Antibody Fv variants against an archaeal response regulator receiver protein

The target is a response regulator receiver protein from Archaea.

Target sequence: MKVLVVDDAPFILRALRDSLEARGFEIHEAQSGEEALSAYRDIRPDVVLMDILMPGMNGISVTREIMNIDPSANIIVITAIGKPGLEKECMDAGAKGFILKPFRMRDLLDLIDSLGKGR

Starting Fv, with the heavy and light chains each numbered sequentially: VH: EVQLVQSGAEVKKPGSSVKVSCKASGGIFSWDVISWVRQAPGQGLEWMGGILAGFDSANYAQKFQGRVTITADESTSTAYMELSSLRSEDTAVYYCARDDLLKGPGSEISWGQGTLVTVSS VL: NFMLTQPHSVSESPGKTVTISCTRSSGSIGSNYVYWYQQRPGSAPTTVIYRNSNRPSGVPDRFSGSIDSSSNSASLTISGLKTEDEADYYCQSYDRSLRSYVFGGGTKLTVL

All structures, and all effects of edits on binding, are computed rather than measured.

Step 1. Heavy L102R with light R51K/Y94F is predicted to impair binding. In CDR-H3, heavy Leu102 rests against target Lys101 and Pro102, whereas arginine only grazes target Ala80. Light Lys51 gains a salt bridge to target Asp8, and light Phe94 stays on target Pro10. The lost leucine packing may outweigh the new bridge, and light Arg99 also comes close to the like-charged target Arg17.

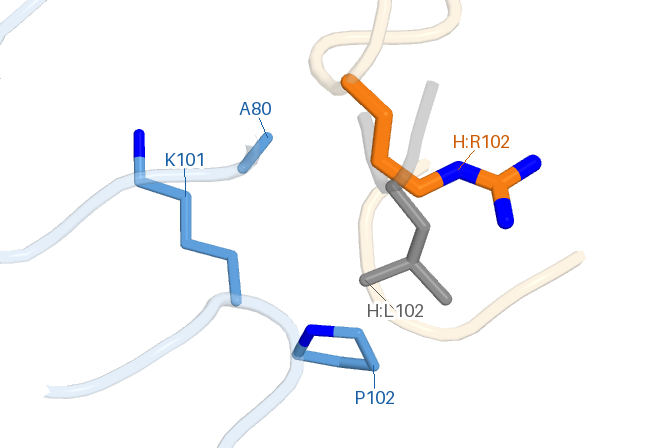
Heavy L102R, with the old side chain in gray, the new one in orange and target Ala80, Lys101 and Pro102 in blue. These views use one predicted model apiece and draw its polar contacts as dashes; the text follows the consensus of the predictions, so the two can differ.

Step 2. Heavy S30G/A53P with light L98A ranks higher and becomes the parent. These positions, in CDR-H1, CDR-H2 and CDR-L3 respectively, make no lasting target contact before or after. Glycine and proline can alter loop shape, but the contacts do not explain the gain.

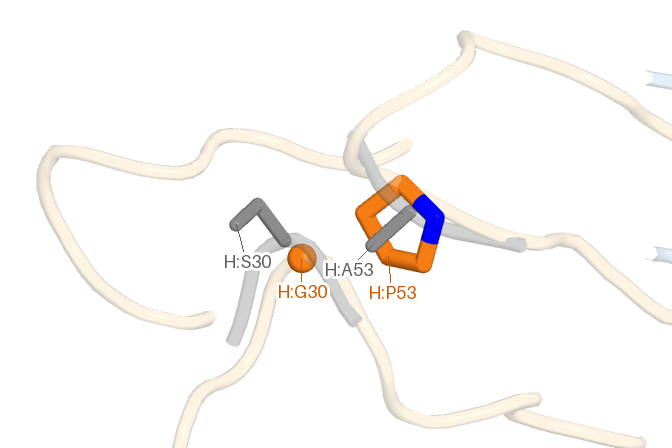
Heavy S30G and A53P, with no target residue near enough to draw.

Step 3. With heavy G50S and light S31V/Y94I, predicted binding is much weaker. Heavy Ser50 presses on target Phe11, which loses its contact with heavy Leu52. Light Ile94 still meets target Pro10 and light Val31 stays off the target, while light Asn32 loses its hydrogen bond to target Gln31. Both chains are disturbed, and no single edit can be blamed.

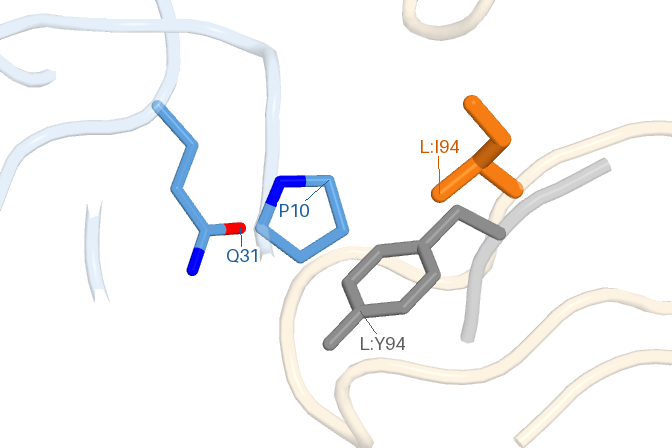
Light Y94I with target Pro10 and Gln31.

Step 4. Heavy G50E/F55Y/N59W, all in CDR-H2, is strongly disfavored by the calculation. In the parent, heavy Phe55 lies against target Ala15 and Met105, and heavy Asn59 touches target Phe11 and hydrogen-bonds to target Arg14. The variant cannot be placed reliably on the target. Every edit adds bulk, so crowding is a plausible cause.

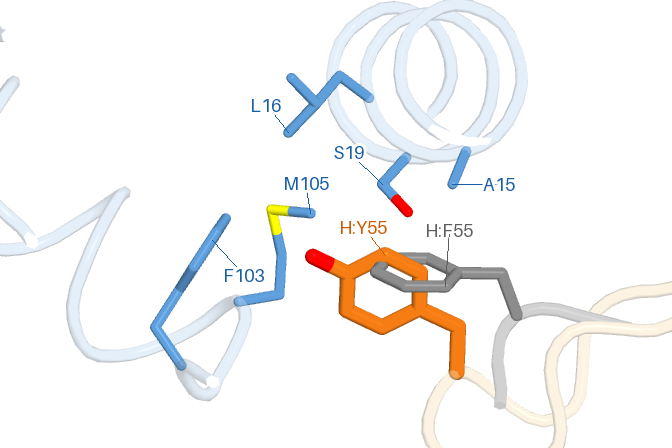
Heavy F55Y with target Ala15, Leu16, Ser19, Phe103 and Met105.

Step 5. Heavy G50S alone ranks lower than the parent. Glycine only brushes target Phe11; serine contacts it directly, but heavy Trp47 loses that ring and heavy Leu52 loses target Ile12. Even a small side chain here appears to disrupt the surrounding hydrophobic packing. The drop is smaller than in step 3, suggesting that the light edits added to that loss.

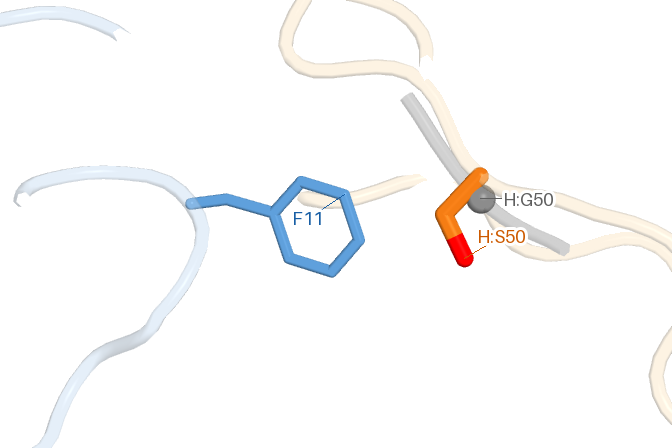
Heavy G50S beside target Phe11.

Step 6. Heavy G106N in CDR-H3 is computed to be favorable and is carried forward. Neither residue holds a contact with the target, but the adjacent heavy Pro105 now meets target Leu53, and heavy Phe55 reaches target Ile12. The benefit is probably indirect, perhaps because replacing a flexible glycine settles the loop.

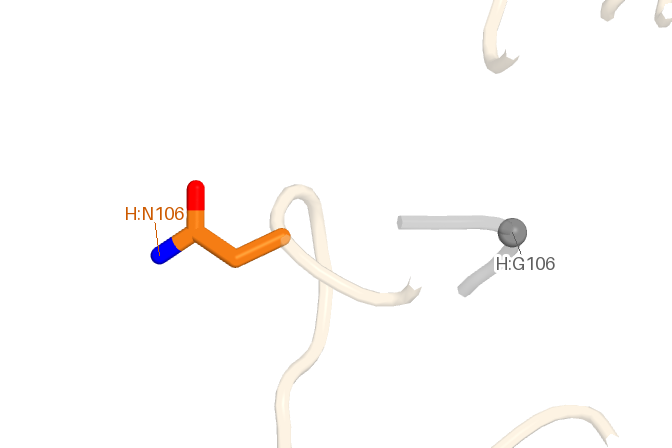
Heavy G106N, with the old binder overlaid on the new pose and no target residue close enough to draw.

Step 7. Light R51G in CDR-L2 weakens predicted binding. In this parent the arginine forms a salt bridge with target Asp8, and glycine offers nothing in its place. Losing that charge pair is the likely cost, although heavy Phe55 also comes away from target Ile12.

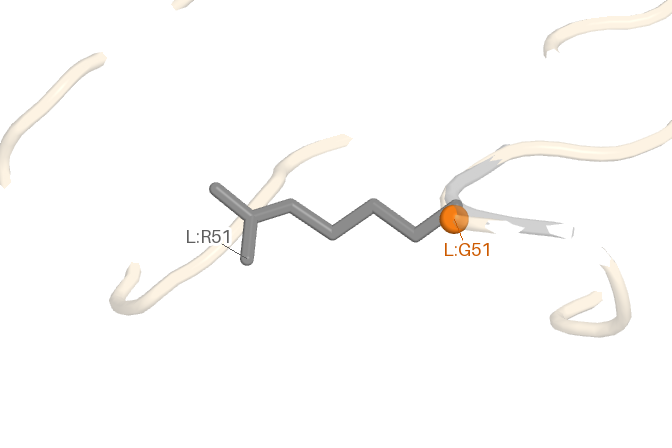
Light R51G, with the old binder overlaid on the new pose and no target residue within drawing range.

Step 8. The calculation disfavors light R96Q in CDR-L3. The arginine forms salt bridges with target Glu29 and Glu35, hydrogen-bonds to the target Glu29 backbone and lies against target Gln31. Glutamine keeps only the last of these, which suggests that this acidic patch calls for a positive charge.

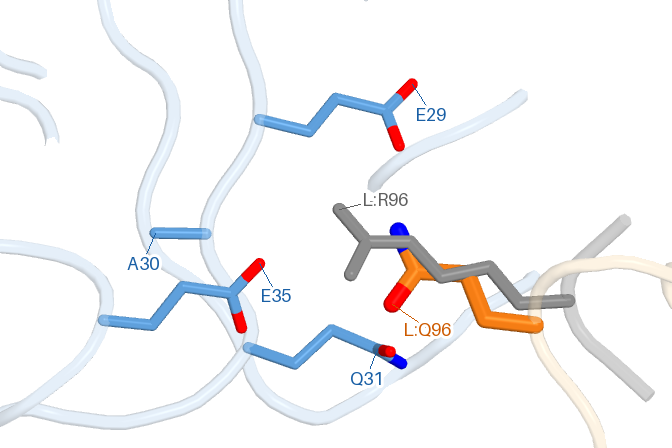
Light R96Q with target Glu29, Ala30, Gln31 and Glu35.

Step 9. Heavy G50L ranks far lower. No dependable bound structure emerges, so the new contacts are unknown. Leucine would ordinarily suit an aromatic neighbor such as target Phe11, yet it fares worse than the smaller serine did. Space therefore seems to be the limit at this position.

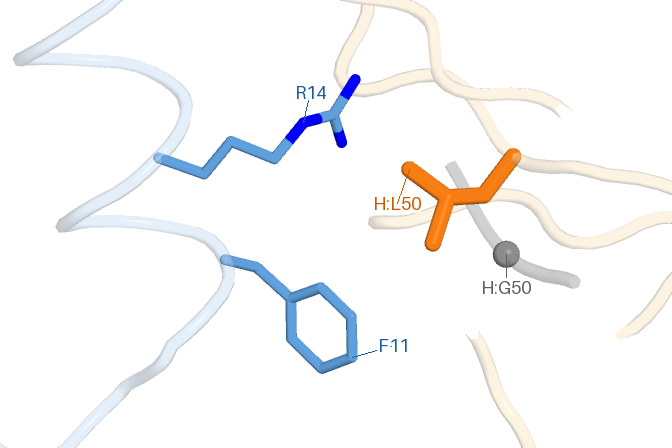
Heavy G50L with target Phe11 and Arg14.

Step 10. Heavy W31E/N59T with light Y94G is predicted to impair binding severely. In the parent, heavy Trp31 in CDR-H1 spans target Ile12, Lys101, Pro102 and Phe103, heavy Asn59 touches target Phe11, and light Tyr94 covers target Pro10. The variant's placement is too uncertain to assign contacts. Removing aromatic surface from both chains probably matters, though the edits are not separated.

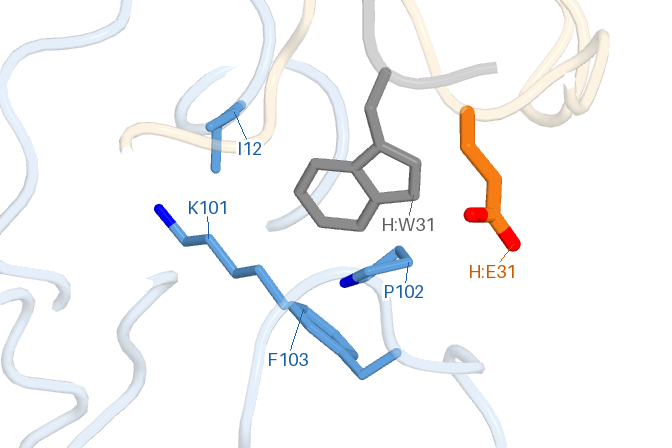
Heavy W31E with target Ile12, Lys101, Pro102 and Phe103.

Step 11. Light R96T is computed to be unfavorable. Threonine touches target Gln31 and hydrogen-bonds to it, but the links to target Glu29 and Glu35 are gone. As with glutamine, a neutral polar side chain apparently cannot replace the reach and charge of arginine.

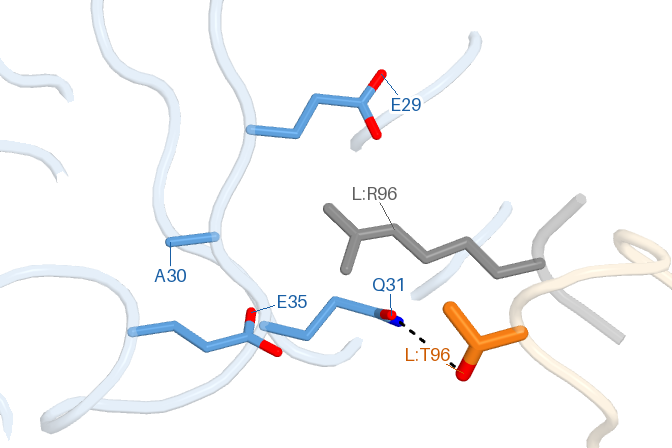
Light R96T with target Glu29, Ala30, Gln31 and Glu35.

Step 12. Light S31P in CDR-L1 leaves predicted binding about the same and is not kept. The serine's backbone hydrogen bond to target Gln31 gives way to a glancing contact, and light Asn32 also loses its bond to that residue. New hydrogen bonds, from light Tyr33 to target Asp8 and from light Arg96 to target Gln31, may compensate.

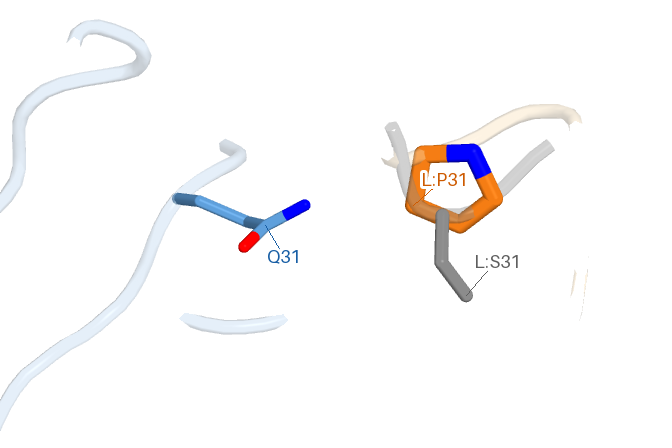
Light S31P beside target Gln31.

Step 13. Heavy N59E ranks about level with the parent, which is retained. Glutamate preserves the contact with target Phe11 and adds a salt bridge to target Arg14. The cost of partly burying a charge beside an aromatic ring may cancel the benefit of that bridge.

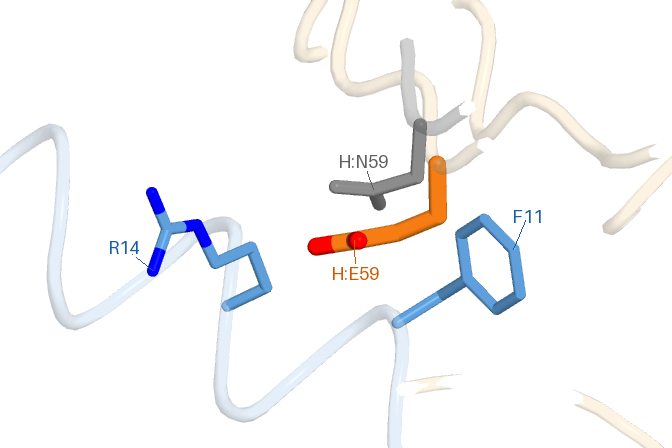
Heavy N59E with target Phe11 and Arg14.

Step 14. Predicted binding is weaker with heavy I51L and light N32P/Y33W. Heavy position 51 only skims target Phe11 with either residue. In CDR-L1, light Pro32 touches target Gln31 without the hydrogen bond that asparagine makes, and light Trp33 keeps target Pro55 but loses target Asp8. These losses point tentatively to the light edits.

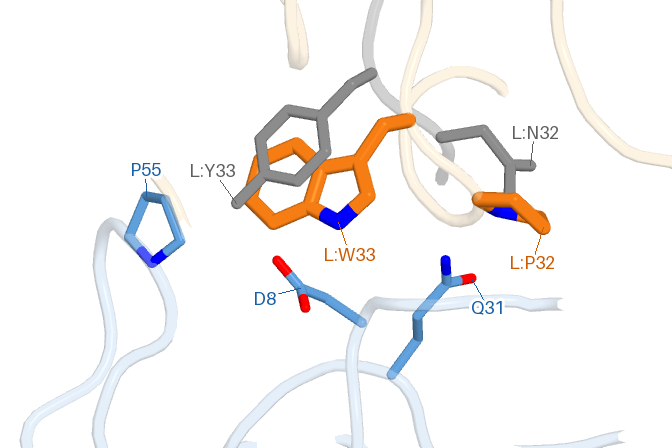
Light Y33W and N32P with target Asp8, Gln31 and Pro55.

Step 15. Heavy I28T in CDR-H1 is computed to be roughly neutral, and the parent stands. Isoleucine leans on target Pro102, whereas the smaller, more polar threonine makes no stable contact. This contact seems dispensable, perhaps because heavy Trp31 and Leu102 also cover that proline.

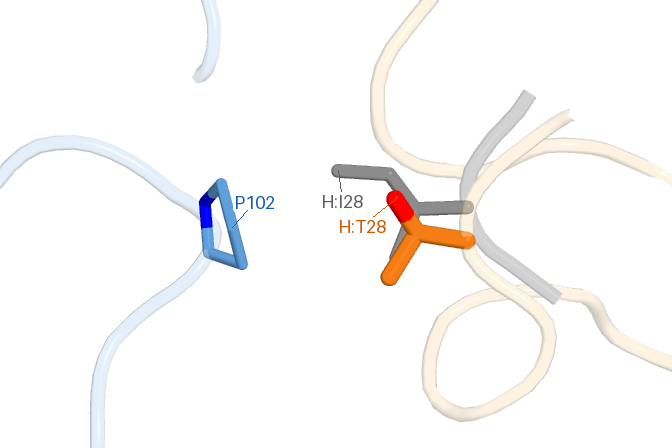
Heavy I28T beside target Pro102.

Step 16. Light R99E in CDR-L3 is predicted to improve binding and enters the parent. The arginine sits near the like charge of target Arg14, whereas glutamate forms salt bridges with target Arg14 and Arg17. Turning repulsion into attraction is the likely reason for the gain. Heavy Asn59 also settles against target Arg14, and light Tyr33 gains a hydrogen bond to target Asp8.

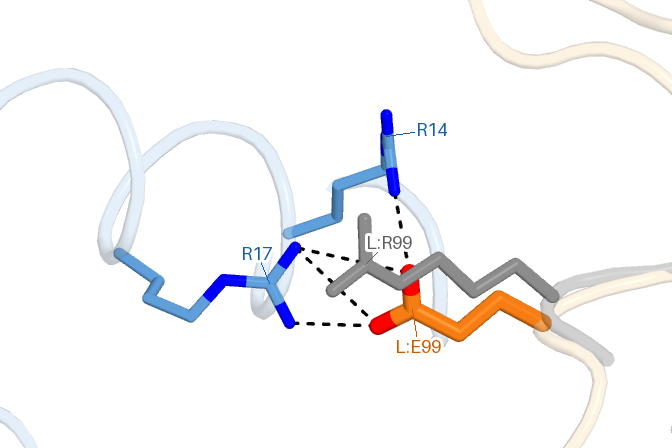
Light R99E with target Arg14 and Arg17.

Step 17. Heavy L102M with light N32T/Y101M ranks far below the parent. Heavy Met102 keeps the contacts with target Lys101 and Pro102, but light Thr32 loses the hydrogen bond to target Gln31. Light Met101 in CDR-L3 no longer meets target Phe11, and neither do heavy Trp47 and Leu52. Loosened packing around that ring may account for much of the drop.

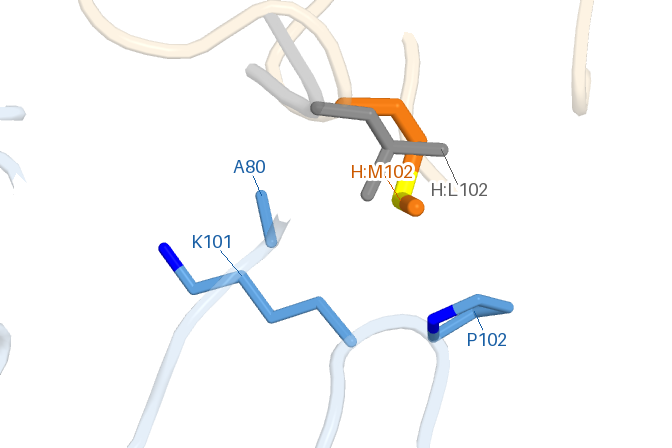
Heavy L102M with target Ala80, Lys101 and Pro102.

The best design is the parent from step 16. It carries heavy S30G/A53P/G106N and light L98A/R99E, has a confidently modelled interface and ranks far higher than the start.

Final Fv: VH: EVQLVQSGAEVKKPGSSVKVSCKASGGIFGWDVISWVRQAPGQGLEWMGGILPGFDSANYAQKFQGRVTITADESTSTAYMELSSLRSEDTAVYYCARDDLLKGPNSEISWGQGTLVTVSS VL: NFMLTQPHSVSESPGKTVTISCTRSSGSIGSNYVYWYQQRPGSAPTTVIYRNSNRPSGVPDRFSGSIDSSSNSASLTISGLKTEDEADYYCQSYDRSAESYVFGGGTKLTVL

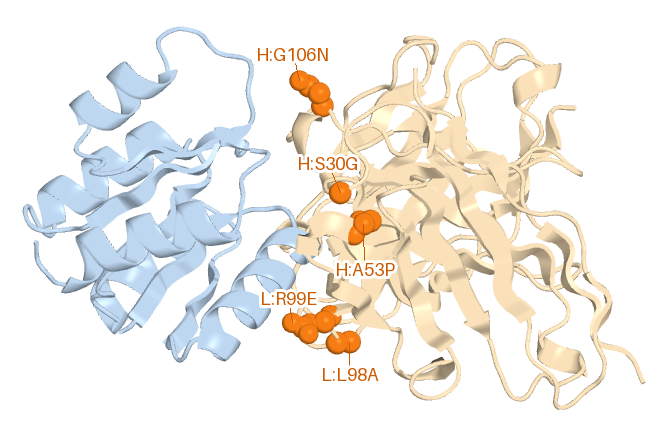
The final complex, with the target in pale blue, the binder in pale orange and side chains that differ from the start as orange spheres.

The predictions favor a binder that surrounds target Pro10, Phe11, Ile12 and Ala15 with aromatic and aliphatic side chains, here heavy Val33, Trp47, Leu52 and Phe55 and light Tyr94 and Tyr101. Heavy position 50 is best left as glycine, apparently to make room for target Phe11. Heavy Trp31 and Leu102 extend the nonpolar surface over target Lys101 and Pro102. Support for these larger side chains comes from modelled contacts and combined edits, so their individual weights are uncertain.

Around this core, the calculation favors matched charges: light Arg51 for target Asp8, light Arg96 for the patch at target Glu29 and Glu35, and light Glu99 for target Arg14 and Arg17. Light Asn32 and Tyr33 add hydrogen bonds to target Gln31 and Asp8. Heavy Asn106 and, as a group, the step 2 edits are favored without direct contact, while heavy positions 28 and 59 and light position 31 tolerate the single edits tried. The predictions argue against adding a side chain at heavy position 50, stripping aromatic rings from the core, neutralizing light Arg51 or Arg96, and placing a positive charge opposite target Arg14 and Arg17.